# Designing a minibinder against a 3D domain-containing protein

The target is a 3D domain-containing protein from Verrucomicrobiota.

Target sequence: MLLFACYAFASEHSAFARITVYWHREGSGEHASWNGAQLRDGHCAVDPKKIPYASKVVFPDAACVAVDSGPDVVNRKAARSCGRNAAERNAIVIDRFFDTKQEALAWAKAHPHFMTVRILTPGAKQGKVATAEDPESSPPNIASDRRVDFGTAE

Starting binder sequence: SSKFLKMLLEMLKEILKEEDKKDDQEFKIQIYAEDGIIVDILFVTKKQVKELFKNGNVSEEELRKFIKENSPFGAKDEEELKAYAEKLKK

In silico complex, binder last:
């Protein structure tokens, strides 16, 4: 199996978001929808149609990588149910993962439920491409994000 | 293993050659499997890359530490990324 790499300039935009929190459920580790990685602090769930997987979401205290998703995030349940005006009800939902329930709840208590976040995604132009192997195994298209649905049965 | 690290090292050297970019310019390095699935991502600034190369050559140990510090997924070597790519094909 060959691995390839490319780099891109990160581009930035801001979004008004409803932030929710989650943590591991008892009995098994949670795994990211995008790539099956074990979820940990520094990960978040998004609607991938709005925030592509692998985007960096910058909160006041830290940055997280968008690796996960879920029906409540995609349907914006928390924004629709808790928003007090049109802007809040139309906000995107981002669900931030914490290693423990205690950390998640402490963070949620210390921060606004709605906030503007910065989102870093690949820019329009791509950097150089390199391979771990012989160049005849040409790398895939170097466009920004690829489709990242790792399973339909989720 | 050493091929994967050489690939990443060359990519990091290319970032240093972006002379028109400021030290705080952020780059996203995407690592792909053959079928185009992204298996890892590094977010690095030019300043971080300059710091990595400050003493010239970069040892394998230094490069692995740098990758570990800048990868959000925990998978740090070629075998882990290949196993990951196989899991994603399902």
């Amino acid at each position: 199996m060959l691995l390839f790499a490319c780099y891109a300039f990160a581009s930035e935009h801001s979004a008004f978001a409803r932030i929710t929190v989650y943590w591991h459920r008892e009995g098994s580790g949670e795994h990211a929808s995008w790539n099956g990685a074990q979820l940990r602090d520094g990960h978040c769930a998004v609607d991938p149609k709005k925030i592509p997987y692998a985007s960096k979401v910058v909160f006041p205290d830290a940055a997280c990588v968008a690796v996960d998703s879920g029906p409540d995030v995609v349907n914006r349940k928390a924004a629709r149910s808790c928003g007090r005006n049109a802007a809040e009800r139309n906000a995107i939902v981002i669900d931030r993962f914490f290693d423990t329930k205690q950390e998640a709840l402490a963070w949620a208590k210390a921060h606004p439920h709605f906030m503007t976040v910065r989102i870093l995604t690949p820019g329009a132009k791509q950097g150089k491409v390199a391979t771990a192997e012989d160049p005849e195994s040409s790398p895939p298209n170097i466009a920004s994000d690829r489709r990242v649905d790792f399973g339909t049965a989720e | 293993s050493s091929k994967f690290l050489k690939m990443l090292l060359e990519m990091l050297k290319e970032i240093l050659k972006e002379e028109d970019k400021k030290d705080d310019q952020e780059f996203k390095i995407q690592i792909y499997a053959e079928d185009g699935i992204i298996v890892d991502i590094l977010f690095v600034t030019k300043k971080q890359v300059k710091e990595l190369f400050k003493n010239g050559n970069v040892s394998e140990e230094e490069l692995r530490k740098f990758i570990k510090e800048n990868s959000p997924f925990g998978a740090k070597d070629e075998e882990e990324l290949k196993a990951y790519a196989e899991k994603l094909k399902k």

All structures and effects described here are computed predictions, and none has been measured.

## Tyr84→Leu

Would the Tyr84→Leu design bind more weakly than the starting binder, or more strongly? More weakly, the prediction suggests. The replacement removes an aromatic ring and its hydroxyl from the binder's fourth helix. Neither version is placed reliably on the target, so contacts cannot explain the difference. The starting binder remains the working design.

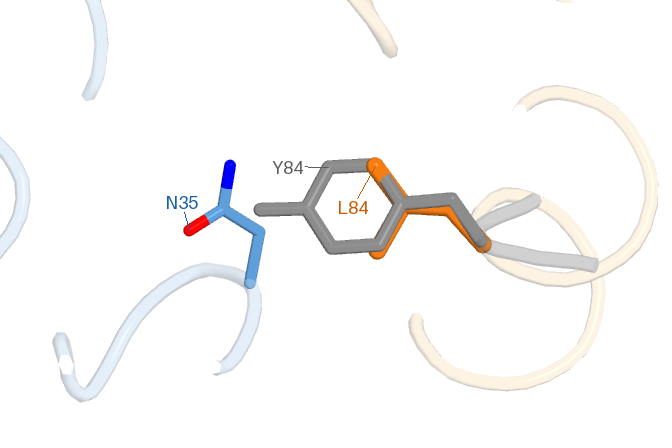
Tyr84→Leu near target Asn35, with the old binder overlaid on the new pose, the old side chain gray, the new one orange and the target blue. Each close-up shows one of several predicted models, with close polar atoms joined by dashes; the discussion ignores those that don't recur across predictions.

## Ile15→Thr, Glu18→Asp and Ala33→Glu

Do Ile15→Thr, Glu18→Asp and Ala33→Glu reduce affinity for the target? Yes, predicted affinity decreases. The binder's first helix becomes more polar, one acidic loop residue is shortened, and another loop gains a negative charge. With no dependable binding position, the cause is unclear, and the replacements are dropped.

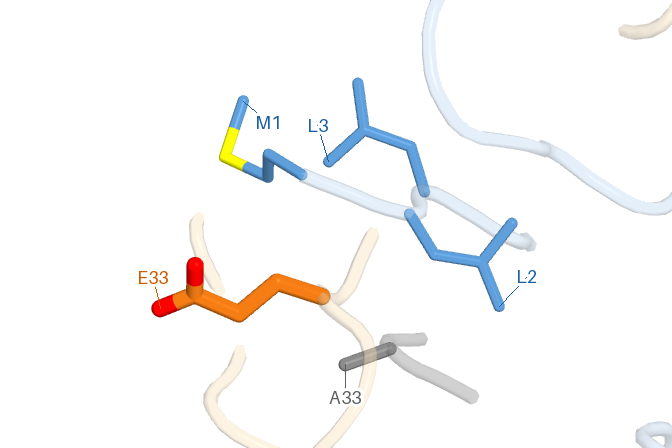
Ala33→Glu beside target Met1, Leu2 and Leu3.

## Glu34→Arg, Lys82→Met and Ala85→Leu

Do Glu34→Arg, Lys82→Met and Ala85→Leu leave binding unchanged? No, modelled binding goes down. Reversing a loop charge and making the binder's fourth helix more hydrophobic still gives no trustworthy interface to interpret. The starting sequence stays.

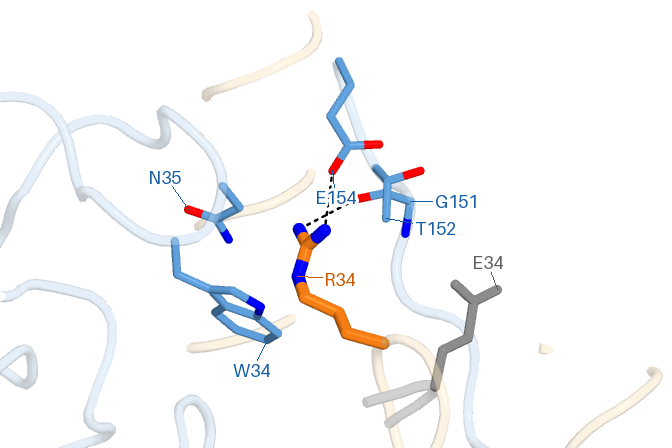
Glu34→Arg near target Trp34, Asn35 and Glu154, with the old binder overlaid on the new pose.

## Phe73→Tyr

Would Phe73→Tyr make binding weaker or stronger? Weaker, according to the prediction. It adds a hydroxyl to a ring in a binder loop, but the complex is too uncertain to show what that group meets. Phenylalanine is retained.

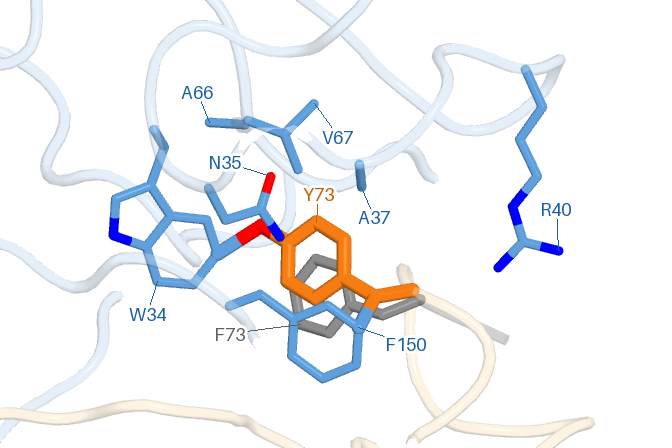
Phe73→Tyr among target Trp34, Asn35, Val67 and Phe150.

## Lys28→Ala and Gln30→Ile

Do Lys28→Ala and Gln30→Ile reduce affinity? No, predicted affinity increases greatly. The binder now takes a well-defined position, its first strand paired with a target strand. Binder Ala28 makes a backbone hydrogen bond with target Ala8 and rests against Pro122. Binder Ile30 bonds likewise with target Cys6, and lies against Cys6 and Phe150.

Lysine and glutamine have the same backbone groups, so the benefit probably comes from the side chains: nonpolar ones are easier to bury against this hydrophobic patch, which may let the strands meet. Neither replacement is tested alone, and both enter the working design.

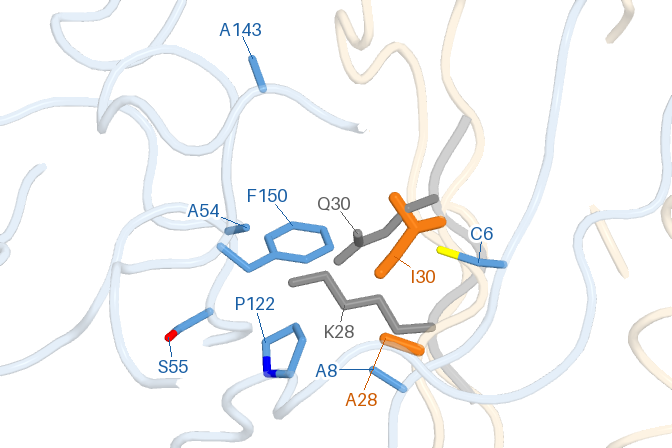
Lys28→Ala and Gln30→Ile with target Cys6, Ala8, Pro122 and Phe150.

## Ile31→Lys, Val39→Ala and Ala75→Arg

Is binding unchanged by Ile31→Lys, Val39→Ala and Ala75→Arg? No, computed binding falls. In the binder's first strand, Ile31 only grazes target Phe4 and Ala5, whereas Lys31 lies against target Leu3. Binder Ala39, in the second strand, loses valine's light touch on that leucine, and loop position 75 has no lasting contact either way.

The binder shifts, gaining contacts with target Tyr7 and Ala10 but losing others, including that between its Ile30 and target Phe150. A charge beside nonpolar residues may be partly responsible. The set is discarded.

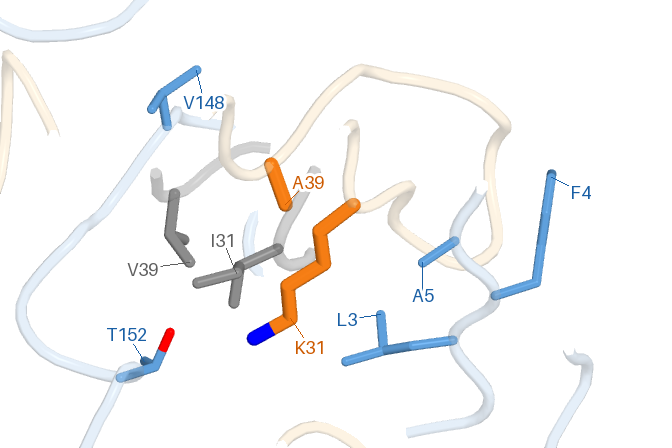
Ile31→Lys and Val39→Ala near target Leu3, Phe4 and Ala5.

## Glu18→Thr, Ile38→Val and Glu86→Ile

Would a design with Glu18→Thr, Ile38→Val and Glu86→Ile bind more weakly or more strongly? Far more weakly, by prediction, and its placement becomes unreliable. In the working design, loop residue Glu18 hydrogen-bonds to target Tyr7 and lies against Tyr7 and Phe9. Binder Ile38, also in a loop, meets target Trp34, Val148 and Phe150, while helical Glu86 meets target Met1. Threonine may be too short to do glutamate's job, though the three effects cannot be separated. None is kept.

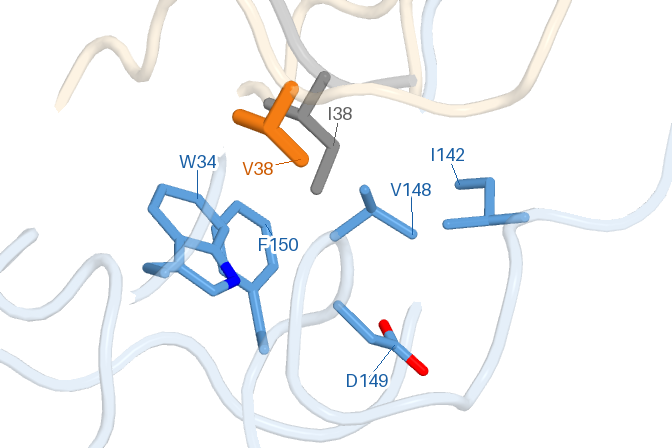
Ile38→Val near target Trp34, Val148 and Phe150, with the variant overlaid on the earlier pose.

## Phe4→Met, Ala28→Ile and Ala75→Val

Do Phe4→Met, Ala28→Ile and Ala75→Val lower affinity? No, predicted affinity seems steady. Binder Ile28 keeps the backbone bond to target Ala8 and reaches Ala10 and Thr121 as well as Pro122. In the binder's first helix, Met4 gives up phenylalanine's contact with target Leu3 and only brushes Thr131. Binder Val75 finds no steady partner.

Elsewhere, binder Met11 gains target Tyr7, while binder Ile30 and Phe43 lose target Phe150 and Pro122, respectively. Gains and losses may cancel, and the working design stays as it is.

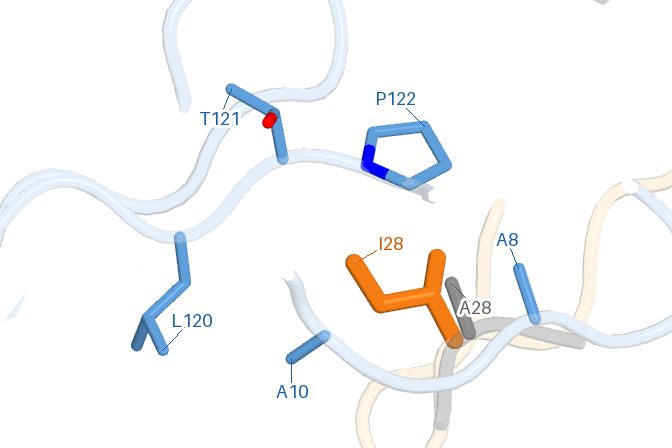
Ala28→Ile with target Ala8, Ala10, Thr121 and Pro122.

## Glu34→Leu, Ile38→Phe and Tyr84→Phe

Do Glu34→Leu, Ile38→Phe and Tyr84→Phe leave binding as it is? No, it is predicted to drop. Binder Leu34 still touches target Phe4 and adds a backbone bond with Leu2. Binder Phe38 trades target Val148 for Ala54, and binder Phe84 stays on target Ala37. Other contacts appear too, but binder Gln25 loses its hydrogen bond to target Ala10, and binder Ile30 leaves target Phe150. These losses may outweigh the gains, and the replacements are not adopted.

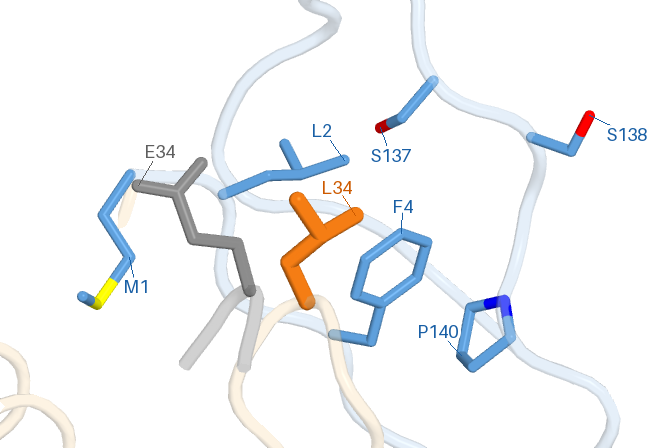
Glu34→Leu beside target Met1, Leu2 and Phe4.

## Lys3→Ser, Ile38→Pro and Ile41→Val

Would Lys3→Ser, Ile38→Pro and Ile41→Val give weaker or stronger binding? Stronger, the prediction indicates. In the binder's first helix, Lys3 has no steady partner, but Ser3 sits against target Ala132 and hydrogen-bonds to its backbone. Binder Pro38 keeps only target Trp34 of isoleucine's partners, and Val41, in the second strand, still meets target Ala54.

Binder Glu34 gains target Met1, although the first strand loses some packing. The new hydrogen bond or a loop stiffened by proline could account for the improvement. All three replacements join the working design.

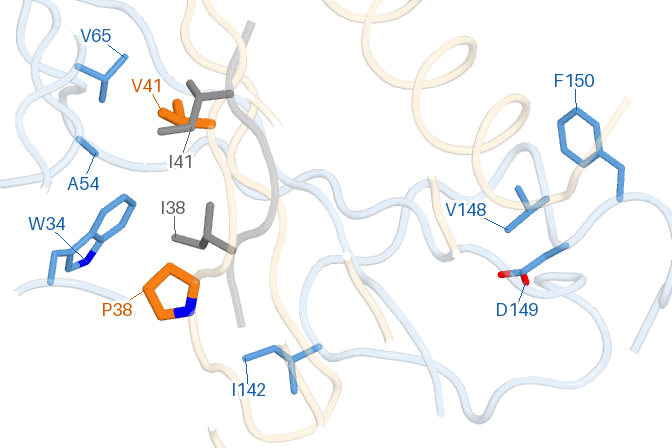
Ile38→Pro and Ile41→Val with target Trp34, Ala54 and Phe150.

## Ile29→Ala, Ile30→Tyr and Tyr32→Gln

Do Ile29→Ala, Ile30→Tyr and Tyr32→Gln reduce affinity? Yes, computed affinity falls sharply. All lie in the binder's first strand, where position 29 only skims the target before and after. Binder Tyr30 keeps its backbone bond with target Cys6 and its contact with Pro122. Binder Gln32 keeps the backbone bond with target Phe4 but loses the ring's packing against Phe4, Cys6 and Lys125. Binder Ser3 also loses its hydrogen bond.

Strand pairing alone thus seems insufficient without suitable side chains around it. The working design is unchanged.

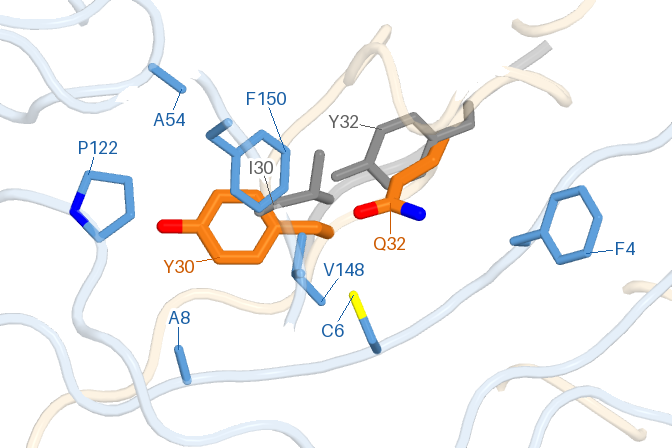
Ile30→Tyr and Tyr32→Gln with target Phe4, Cys6 and Pro122.

## Lys21→Tyr and Ile31→Met

Does binding stay the same with Lys21→Tyr and Ile31→Met? No, predicted binding drops steeply, and the binder can no longer be positioned reliably. Beforehand, its loop residue Lys21 lies against target Phe9, and its Ile31 lightly touches target Leu3 and Phe4. These modest contacts do not explain so large an effect, though losing a strand-favoring isoleucine might contribute. Both replacements are dropped.

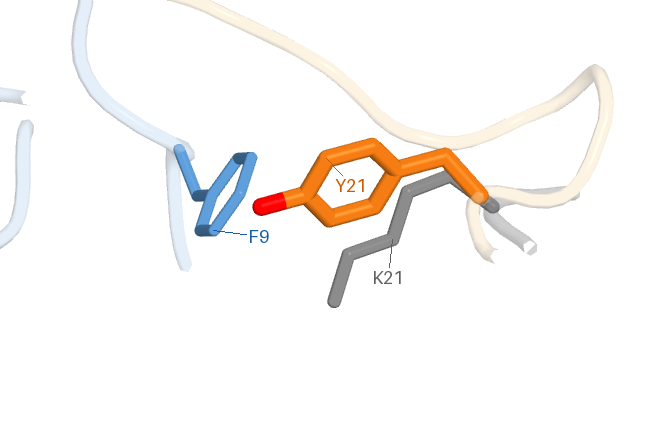
Lys21→Tyr beside target Phe9, with the variant overlaid on the earlier pose.

## Met11→Trp

Would the Met11→Trp design bind more weakly than the working design, or more strongly? Much more weakly, as modelled. From the binder's first helix, Met11 touches target Ala5, Cys6, Lys128 and Ala130. Tryptophan hydrogen-bonds to the backbone of target Ala5 and reaches Tyr7 and Val129, but the binder shifts. Its Glu26 loses both the backbone bond with target Ala10 and contact with Leu120.

The rigid ring probably needs more room than this site offers, disturbing the end of the paired strands. Methionine stays.

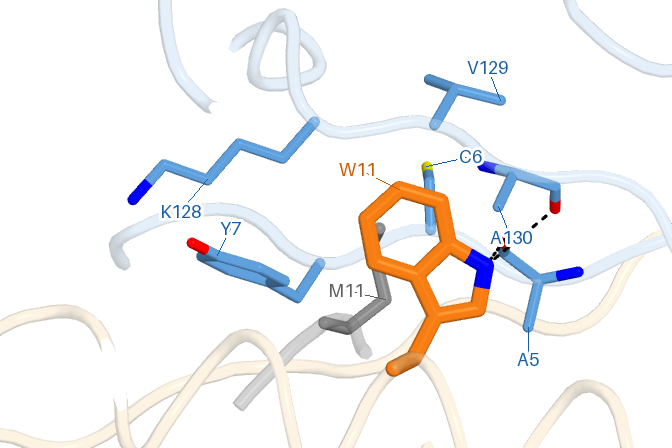
Met11→Trp among target Ala5, Cys6, Tyr7 and Lys128.

## Gln25→Tyr, Glu34→Met and Pro38→Ile

Do Gln25→Tyr, Glu34→Met and Pro38→Ile lower affinity? Yes, it is expected to decrease. All three sit in binder loops. Tyr25 exchanges a hydrogen bond to the backbone of target Ala10 for contact with Phe9. Binder Met34 keeps backbone pairing with target Leu2 but swaps Met1 for Phe4, and binder Ile38 adds target Val148.

The binder moves, and its Glu26 again loses the backbone bond with target Ala10. Extra hydrophobic contact apparently does not make up for the lost hydrogen bonds. The set is left behind.

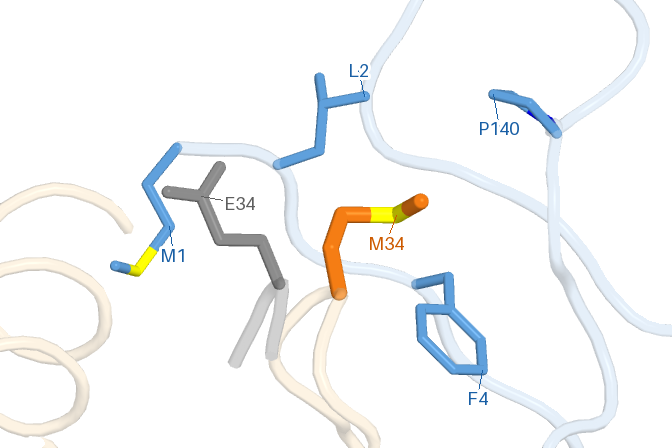
Glu34→Met with target Met1, Leu2, Phe4 and Pro140.

## Glu26→Asp and Phe27→Asn

Do Glu26→Asp and Phe27→Asn leave binding unchanged? No, modelled binding declines. In the binder's first strand, Glu26 pairs with the backbone of target Ala10, forms a salt bridge with Lys56 and touches Leu120. Binder Phe27 lies against target Tyr7 and Phe9.

Afterwards, binder Asp26 has no steady contact and the pairing slips by one residue: binder Asn27 takes over target Ala10, and binder Ile29 takes over target Ala8. Losing the salt bridge and aromatic packing plausibly explains the decline. Neither replacement is kept.

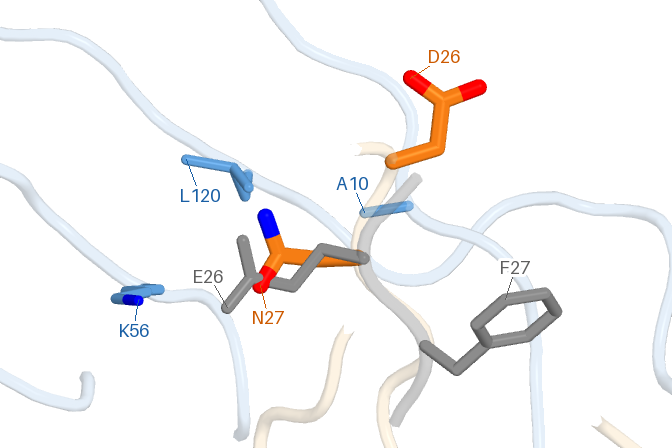
Glu26→Asp and Phe27→Asn near target Ala10, Lys56 and Leu120, with the old binder overlaid on the new pose.

## Glu10→Leu and Ile29→Thr

Would Glu10→Leu and Ile29→Thr weaken binding or strengthen it? Weaken it, the prediction suggests. In the binder's first helix, Glu10 skims target Val129 and Ala130, whereas Leu10 rests on target Pro135 and Glu136. Binder position 29 remains at the fringe of the interface.

Elsewhere, binder Glu26 loses its backbone bond with target Ala10, and binder Pro38 leaves target Trp34. The cost may therefore be indirect. The working design carries on without these replacements.

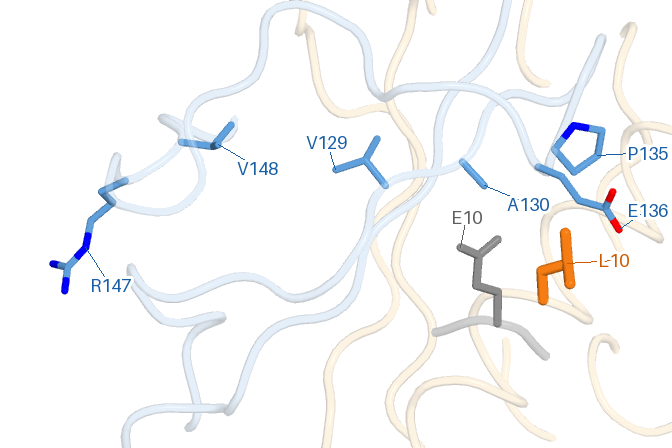
Glu10→Leu near target Val129, Ala130, Pro135 and Glu136.

## Glu34→Pro, Phe43→Trp and Pro72→Ala

Do Glu34→Pro, Phe43→Trp and Pro72→Ala reduce affinity? No, predicted affinity rises. In the binder's second strand, Trp43 keeps phenylalanine's contacts with target Ser55, Lys56 and Pro122 and extends to Ala10 and Leu120. It also hydrogen-bonds to the backbone of target Ala54, as an indole NH can and a phenyl ring cannot.

Binder Ala72 stays against target Val65 while its backbone gains hydrogen bonds to Arg40 and His43, perhaps because removing proline frees the loop. Neighboring Phe73 gains target Ser33 and Asn35. Binder Pro34 still touches target Met1 and Leu2 but loses its hydrogen bonding. The credit cannot be divided, and all three enter the working design.

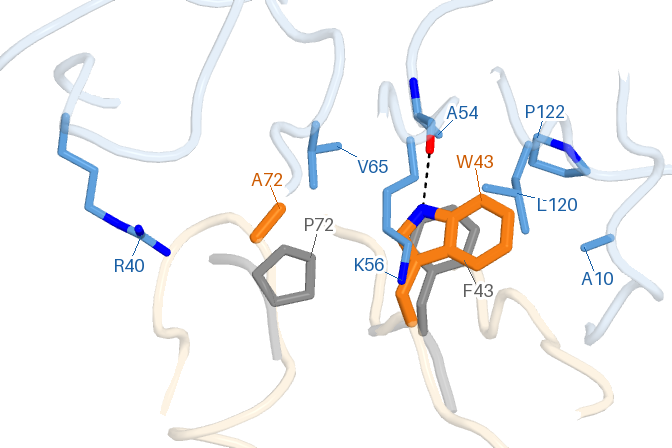
Phe43→Trp and Pro72→Ala with target Arg40, Ala54, Lys56, Val65 and Pro122.

## Met11→Gln

Does Met11→Gln leave binding unchanged? No, computed binding goes up. Binder Gln11 stays against target Ala5 and Cys6, gives up methionine's packing with Tyr7, Gly127 and Val129, and hydrogen-bonds to the backbone of Tyr7. Nearby contacts rearrange: binder Phe4 and Pro34 gain target Phe4, for example, while binder Tyr32 leaves target Cys6.

Tryptophan also offers a hydrogen bond here, so glutamine's advantage probably lies in supplying one from a flexible side chain of about methionine's size. The replacement is kept.

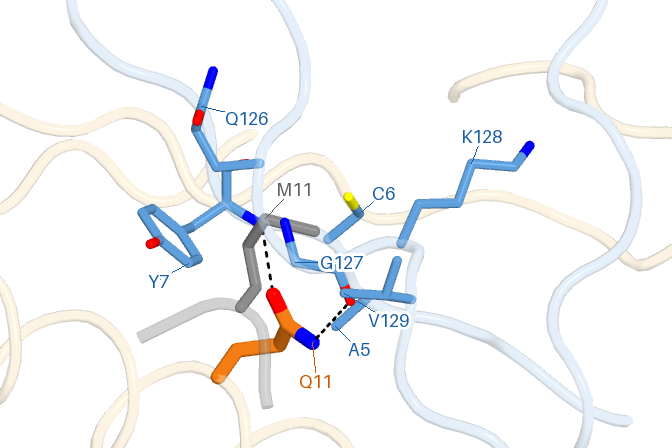
Met11→Gln beside target Ala5, Cys6 and Tyr7.

## The resulting binder

The best design overall is predicted to bind far better than the start. It carries Lys3→Ser, Met11→Gln, Lys28→Ala, Gln30→Ile, Glu34→Pro, Ile38→Pro, Ile41→Val, Phe43→Trp and Pro72→Ala.

Final sequence: SSSFLKMLLEQLKEILKEEDKKDDQEFAIIIYAPDGIPVDVLWVTKKQVKELFKNGNVSEEELRKFIKENSAFGAKDEEELKAYAEKLKK

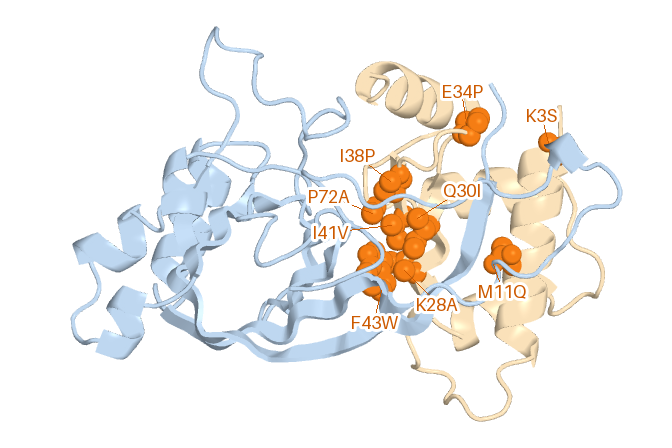
The whole final complex, with the target pale blue, the binder pale orange and the side chains that differ from the start as orange spheres.

## What this target wants from a binder

The predictions favor a binder strand whose positions 26, 28, 30 and 32 pair with the backbone of target Ala10, Ala8, Cys6 and Phe4. On the binder, they favor nonpolar alanine or isoleucine at 28, isoleucine at 30, aromatic rings at 27 and 32, and a glutamate at 26 that reaches target Lys56.

Around that strand, the favored binder residues combine packing with hydrogen bonds: Gln11 and Glu18 bond to target Tyr7, Trp43 to target Ala54, and the backbone of Ala72 to target His43. Binder Phe73 covers the patch around target Trp34 and Phe150. Most of these preferences rest on grouped replacements, and the evidence is clearest at position 11.

The predictions argue against a bulky ring at binder position 11, against trading the first strand's hydrophobic or aromatic side chains for polar ones, and against adding hydrophobic contacts at the expense of the strand pairing.